The binder, an antibody Fv, covered a patch of a Bradyrhizobium DUF6894 domain-containing protein where helix, strands and loops bring aromatic side chains together with acidic and basic ones.

Target sequence: MRFYFDYQDSAGIILDDQGEELSDLAAARDAAMRYLAEGIRDHSPSGLTDKLSVFVRTRDVPIMTVSATIEVTAATPSGIDRKLS

Starting design: VH: QVQLVQSGAEVKKPGASVKVSCKASGYTSPNDLIHWVRQAPGQGLEWMGRIILGVPVRKYAPRLQDRVTMTRDTSTSTVYMELSSLRSEDTAVYYCARNGEEVSSVAKYWGQGTTVTVSS VL: DVVMTQSPLSLPVTLGQPASISCKSSQSLVDDDGDIYLNWFQQRPGQSPRRLIYEASKRSSGVPDRFSGSGSGTDFTLKISRVEAEDVGVYYCMQSFATPSTFGQGTRLEIK

Binder residues carry H: or L: for the heavy or light chain, target residues have no prefix, and numbering is sequential along each chain. Every structure and effect on binding described here came from computation, not experiment.

At the start, H:Pro56 in CDR-H2 lay against Tyr7 and the helix residues Glu38, Gly39 and Asp42, while H:Arg58 paired with Glu38 and Asp42. The light chain met Arg2, Glu21 and Arg59. Each step was made on, and compared with, the working design, meaning the best one so far.

## Step 1: H:V55L + H:P56K

H:V55L + H:P56K probably impaired binding severely, according to the prediction. H:Val55 had rested on Tyr7 and Ile14, beside the proline. The variant could not be placed reliably on the target, so crowding by the longer side chains is only a guess.

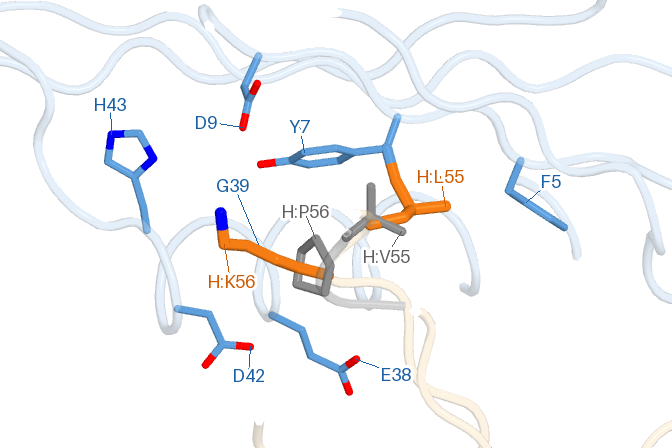
H:P56K and H:V55L near Tyr7, Glu38 and Asp42, with old side chains gray, new ones orange and target residues blue. The close-ups each come from a single predicted structure, whose polar contacts are dashed; the text goes by what most predictions agree on, which may be fewer bonds.

## Step 2: H:P56V + H:S104F

As for H:P56V + H:S104F, the binder ended up with far worse predicted binding. Valine replaced the proline ring at the helix, and a bulky phenylalanine replaced a CDR-H3 serine that had grazed Gln18. No dependable structure emerged to show which mattered.

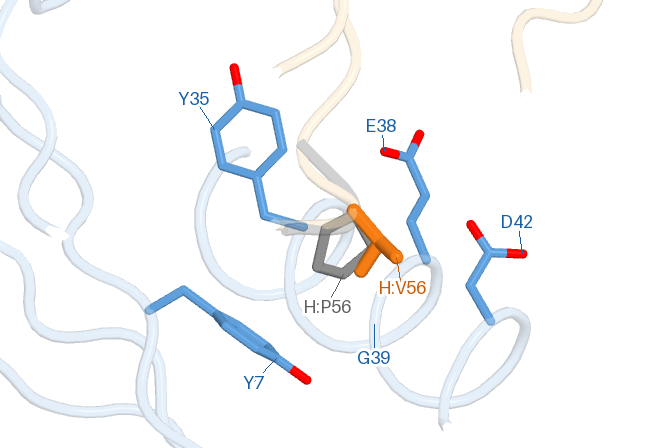
H:P56V with target Tyr7, Glu38, Gly39 and Asp42.

## Step 3: H:S104M + H:S105N

With H:S104M + H:S105N, computed binding held steady. The serines had only brushed Gln18, and neither replacement made a lasting contact, suggesting that these positions contributed little. The working design stayed as it was.

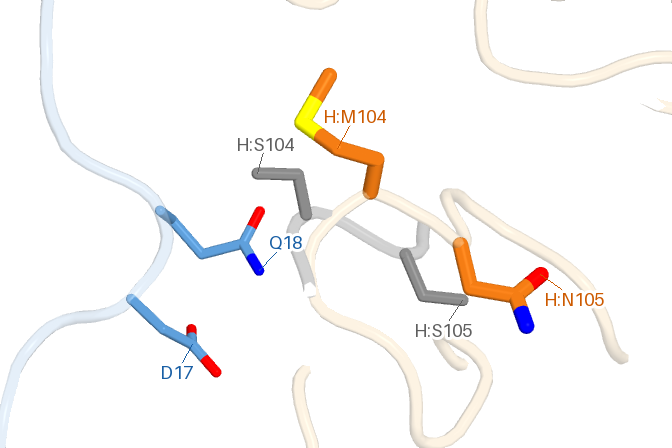
H:S104M and H:S105N with target Asp17 and Gln18.

## Step 4: H:V57S + H:V103R + L:S101Y

The H:V57S + H:V103R + L:S101Y variant was predicted to bind more strongly and became the working design. H:Ser57 kept valine's contact with Tyr35. The other positions had been disengaged, but now L:Tyr101 just reached Gln18 and H:Arg103 sat near Arg59, a like charge.

Those contacts hardly explain the gain. Elsewhere, H:Lys59 stopped packing against Glu20 and H:Arg50 gained a salt bridge to it, so the benefit may have been indirect.

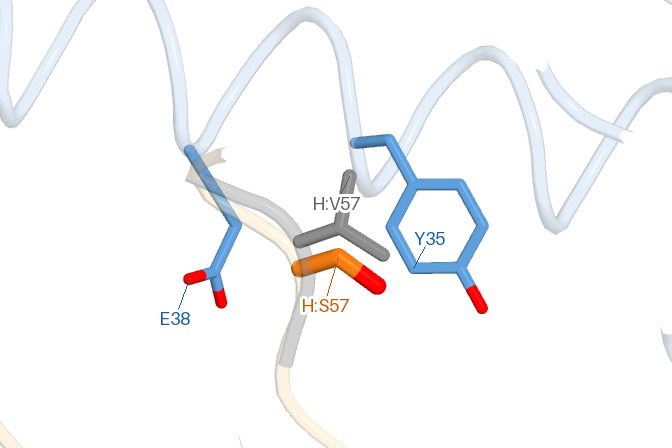
H:V57S with target Tyr35 and Glu38.

## Step 5: H:R58K + H:V106Y

When introduced into this binder, H:R58K + H:V106Y impaired modelled binding. H:Lys58 touched Glu38 but lacked arginine's salt bridges to Glu38 and Asp42. H:Tyr106 hydrogen-bonded to Gln18, which valine had only skimmed, but this apparently did not compensate. Arginine's broad guanidinium group may span the acids in a way that lysine's amine cannot.

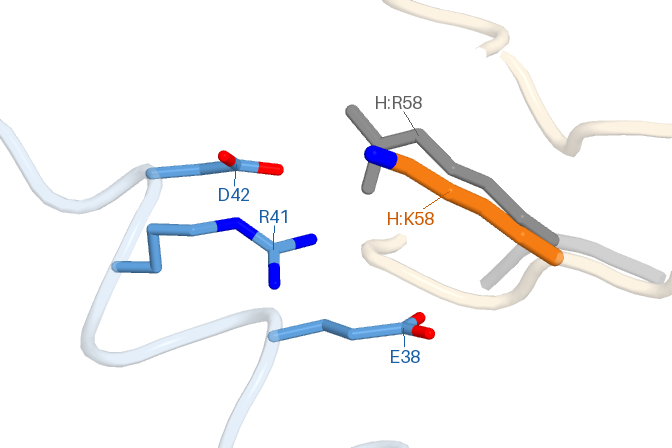
H:R58K with target Glu38, Arg41 and Asp42.

## Step 6: H:P56E + L:D31N + L:D35E

H:P56E + L:D31N + L:D35E probably weakened binding greatly, going by the computation. The mutations put an acid where proline had faced Glu38 and Asp42, and altered CDR-L1 aspartates that had paired with Arg59. Repulsion and lost charge pairing are plausible, but the complex was too uncertain to confirm either.

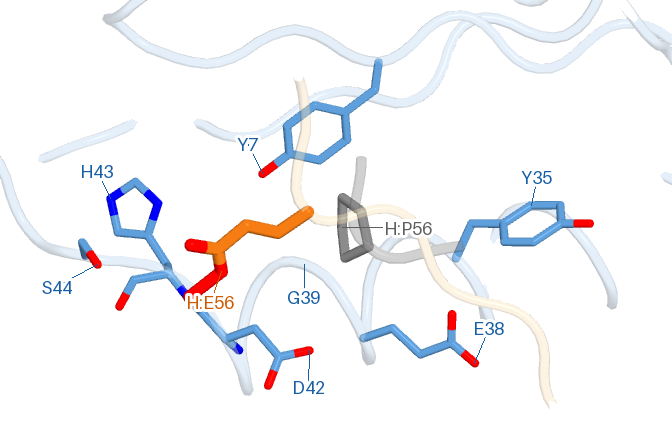
H:P56E with target Tyr7, Glu38 and Asp42.

## Step 7: H:L33T + H:G54M + H:P56I

As for H:L33T + H:G54M + H:P56I, predicted binding ended up worse. H:Thr33 lost leucine's contact with Gln18, and H:Met54 found no partner where glycine had grazed Ile14. H:Ile56 still met Glu38 and Asp42 but left Tyr7 and Gly39. The salt bridges from H:Arg50 to Glu20 and H:Arg58 to Glu38 also disappeared, suggesting that CDR-H2 sat less well.

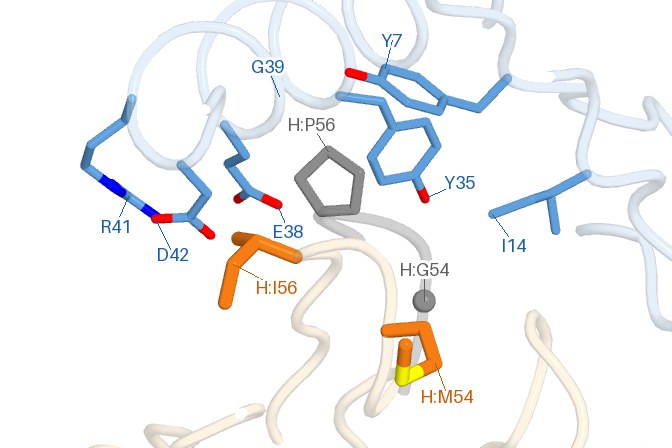
H:P56I and H:G54M with target Tyr7, Ile14, Glu38 and Asp42.

## Step 8: L:D35Y + L:S96R

With L:D35Y + L:S96R, computed binding deteriorated. L:Tyr35 lay against Arg59 but could not supply aspartate's salt bridge. L:Arg96, replacing a serine that lightly touched Arg2 and Gln18, hydrogen-bonded to Gln18 while bringing positive charge close to Arg2. Both mutations seemed a poorer electrostatic match for this basic region.

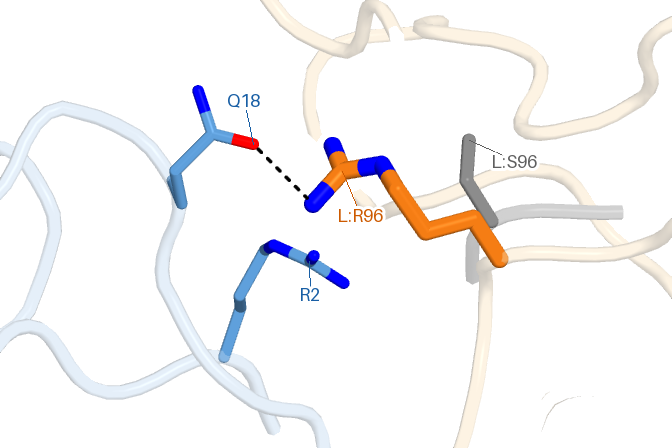
L:S96R with target Arg2 and Gln18.

## Step 9: H:P30I + H:R58Y + L:F97R

The H:P30I + H:R58Y + L:F97R variant was expected to bind far more weakly than the working design. Previously, H:Pro30 had covered Ile14, H:Arg58 had paired with the helix acids, and L:Phe97 had leaned on Glu21 and made a backbone hydrogen bond to Arg2. With separate regions changed and no trustworthy placement, the loss could not be apportioned.

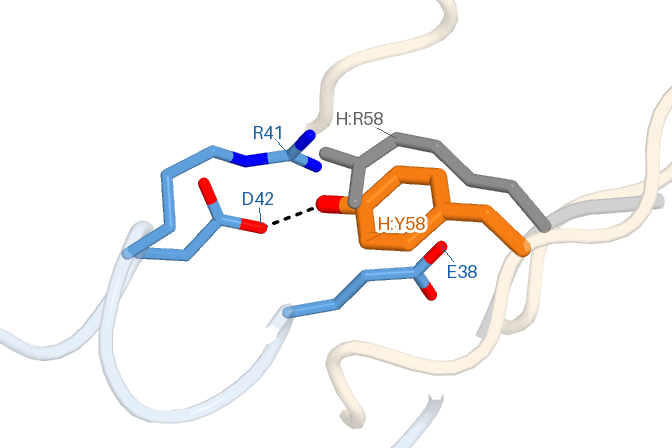
H:R58Y with target Glu38, Arg41 and Asp42.

## Step 10: H:S57M + L:D33Q

Once introduced, H:S57M + L:D33Q improved predicted binding, and both were carried forward. Where serine had met only Tyr35, the long, flexible H:Met57 also reached Phe5 and Tyr7. L:Gln33 stayed against Arg59 without aspartate's salt bridge. Fuller contact with the aromatic patch may have helped, though neither mutation was tested alone.

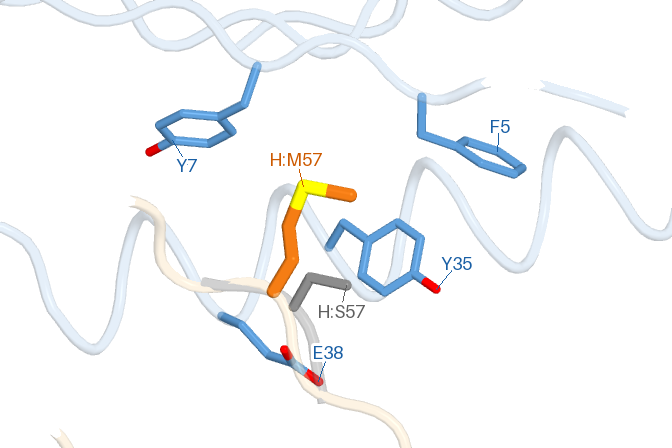
H:S57M with target Phe5, Tyr7 and Tyr35.

## Step 11: H:P56N + L:D31T

H:P56N + L:D31T probably cost a great deal of binding, as modelled. H:Asn56 hydrogen-bonded to Asp42 but gave up proline's contacts with Tyr7, Glu38 and Gly39, and framework residue H:Arg72 lost its salt bridge to Asp42. L:Thr31 touched Arg2 instead of pairing with Arg59. The new contacts seemed a poor trade for close packing and complementary charge.

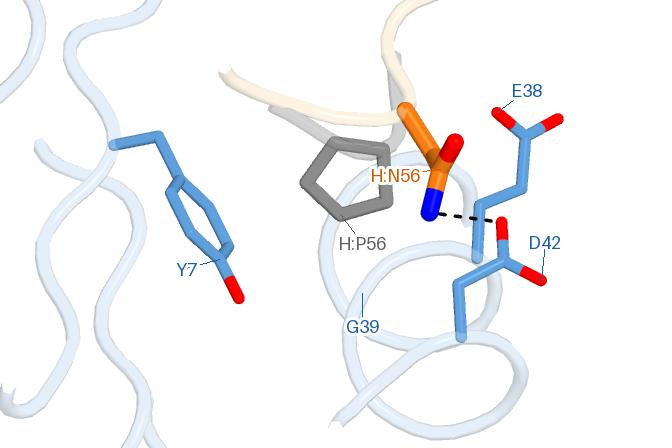
H:P56N with target Tyr7, Glu38, Gly39 and Asp42.

## Step 12: H:M57V + H:K59E

As for H:M57V + H:K59E, the binder was predicted to bind about as well as before, and the pair was not kept. H:Val57 retained Tyr35 but lost Phe5 and Tyr7. H:Lys59 had paired with Glu20 while lying near Arg34. Glutamate reversed that arrangement, pairing with Arg34 while lying near Glu20, and also hydrogen-bonded to Tyr35. L:Thr99 gained hydrogen bonds to Glu20, so gains and losses may have cancelled.

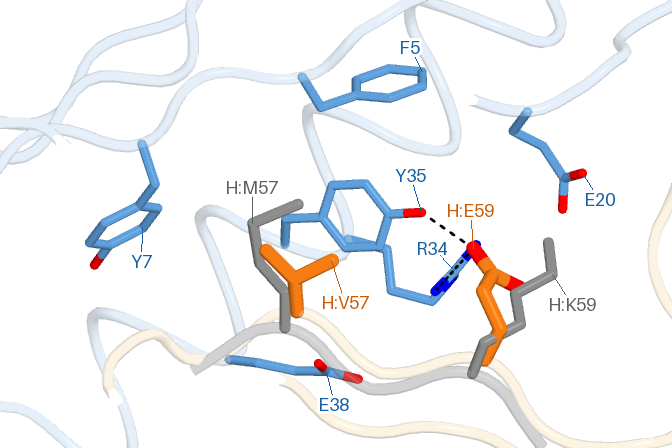
H:K59E and H:M57V with target Phe5, Tyr7, Glu20, Arg34 and Tyr35.

## Step 13: H:V55S + H:M57V

With H:V55S + H:M57V, computed binding improved, giving a new working design. H:Ser55 preserved the contacts with Tyr7 and Ile14, while H:Val57 again drew back to Tyr35 alone. H:Arg50 gained a hydrogen bond to the Gly19 backbone, and H:Arg58 and H:Lys59 settled against Glu38 and Glu20, respectively. In exchange, H:Pro56 left Asp42 and H:Arg58 lost its backbone hydrogen bond to Glu38. The smaller side chains perhaps let the loop seat better overall.

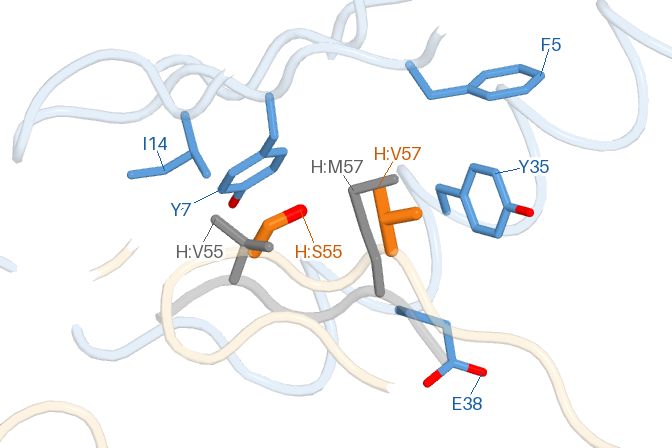
H:M57V and H:V55S with target Phe5, Tyr7, Ile14 and Tyr35.

## Step 14: L:Y37T + L:F97M

The L:Y37T + L:F97M variant showed much weaker predicted binding. L:Tyr37 had lain against Arg2 and hydrogen-bonded to it, whereas the short threonine held no contact. L:Met97 kept the backbone hydrogen bond to Arg2 but lost Glu21. L:Asp31 and L:Asp35 also released Arg59, although L:Asp32 and L:Gln33 formed new bonds to it. The aromatic rings may have helped position the light chain.

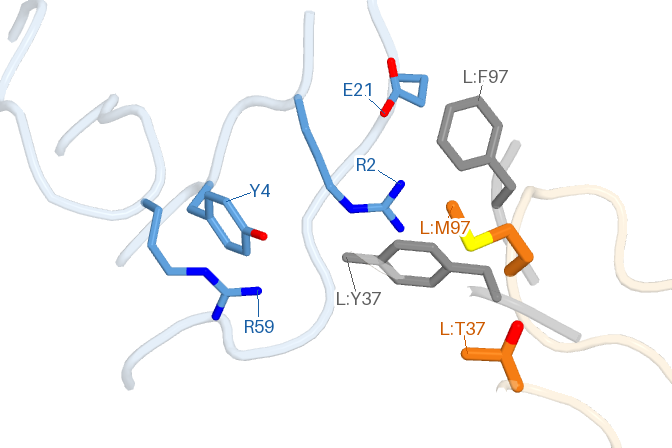
L:F97M and L:Y37T with target Arg2, Glu21 and Arg59.

## Step 15: H:V57I + H:R58N

When put into the working design, H:V57I + H:R58N impaired modelled binding. Isoleucine met Tyr35 just as valine had, but the short, neutral H:Asn58 scarcely reached Glu38. Losing the salt bridges to Glu38 and Asp42 was the likelier cause, though H:Arg50 also let go of Gly19.

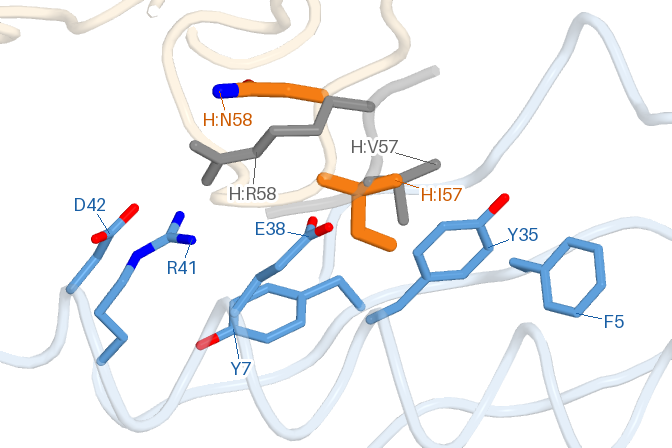
H:R58N and H:V57I with target Tyr35, Glu38 and Asp42.

## Step 16: H:P56R + H:K59V

H:P56R + H:K59V probably damaged binding badly, judging by the prediction. H:Arg56 touched Asp42 without forming a salt bridge and abandoned Tyr7, Glu38 and Gly39, while H:Arg72 lost its pairing with Asp42. H:Val59 exchanged the Glu20 salt bridge for contact with Tyr35. Even beside an acidic helix, positive charge seemed no substitute for proline's fit.

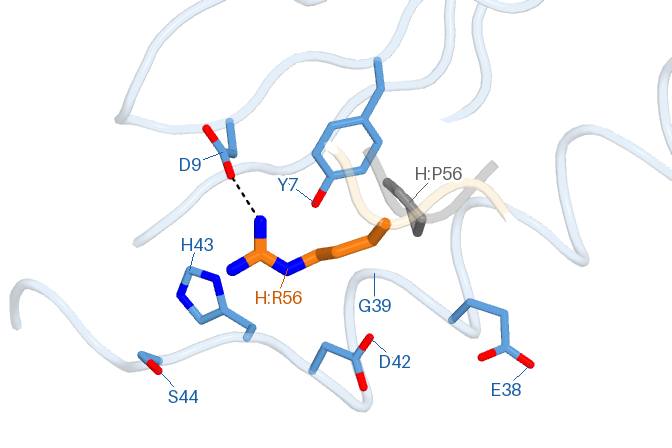
H:P56R with target Tyr7, Glu38, Gly39 and Asp42.

## Step 17: H:R58D + L:T99R

As for H:R58D + L:T99R, expected binding ended up far worse. H:Asp58 placed negative charge beside Glu38 and Asp42, presumably turning attraction into repulsion. L:Arg99 paired with Glu20, where threonine had made no stable contact, but also approached the like-charged Arg34. CDR-H1 lost its packing against Ile14 and Gln18 as well.

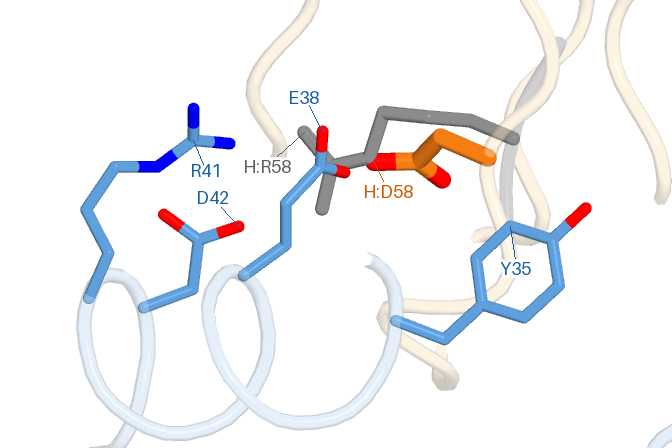
H:R58D with target Glu38, Arg41 and Asp42.

## The design and its target

The best design came from step 13 and was predicted to bind far better than the start, with moderate confidence in its interface. It carried H:V55S + H:V103R + L:D33Q + L:S101Y, and its L:Tyr101 hydrogen-bonded to Gln18. H:Val57 had returned by way of serine and methionine.

Final sequence: VH: QVQLVQSGAEVKKPGASVKVSCKASGYTSPNDLIHWVRQAPGQGLEWMGRIILGSPVRKYAPRLQDRVTMTRDTSTSTVYMELSSLRSEDTAVYYCARNGEERSSVAKYWGQGTTVTVSS VL: DVVMTQSPLSLPVTLGQPASISCKSSQSLVDDQGDIYLNWFQQRPGQSPRRLIYEASKRSSGVPDRFSGSGSGTDFTLKISRVEAEDVGVYYCMQSFATPYTFGQGTRLEIK

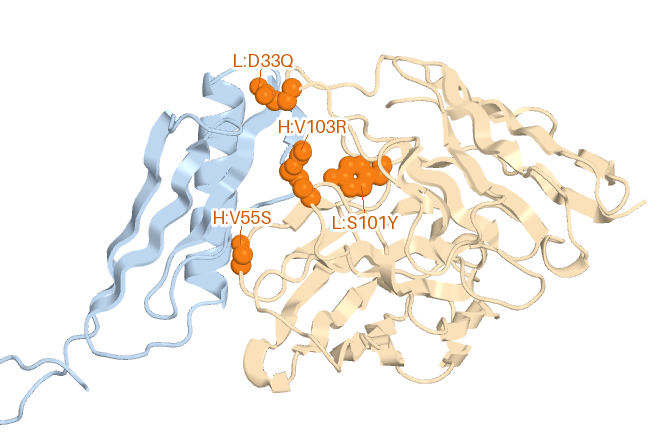
The whole final complex, with the target pale blue, the binder pale orange and side chains that differ from the start as orange spheres.

Because mutations always came in groups, the preferences at single positions are inferences. The predictions most consistently favored a compact, rigid H:Pro56 against Tyr7 and the helix, with H:Arg58 bridging Glu38 and Asp42. Every variant that replaced either fared worse, including the one with lysine in place of arginine.

On the light chain, they favored aromatic L:Tyr37 and L:Phe97 around Arg2 and Glu21, and acidic L:Asp31 and L:Asp35 facing Arg59. There was more freedom nearby, where neutral L:Gln33 served, and in parts of CDR-H2. Small H:Ser55 fitted against Tyr7 and Ile14, while serine, methionine and valine at H:57 each appeared in an improved design, always touching Tyr35. H:59, between Glu20 and Arg34, seemed to accept either charge.

The predictions argued against trading away the proline, the bridging arginine or the light-chain rings, and against placing an acid beside Glu38 and Asp42 or extra positive charge beside Arg2, even when a variant gained a hydrogen bond or salt bridge in return.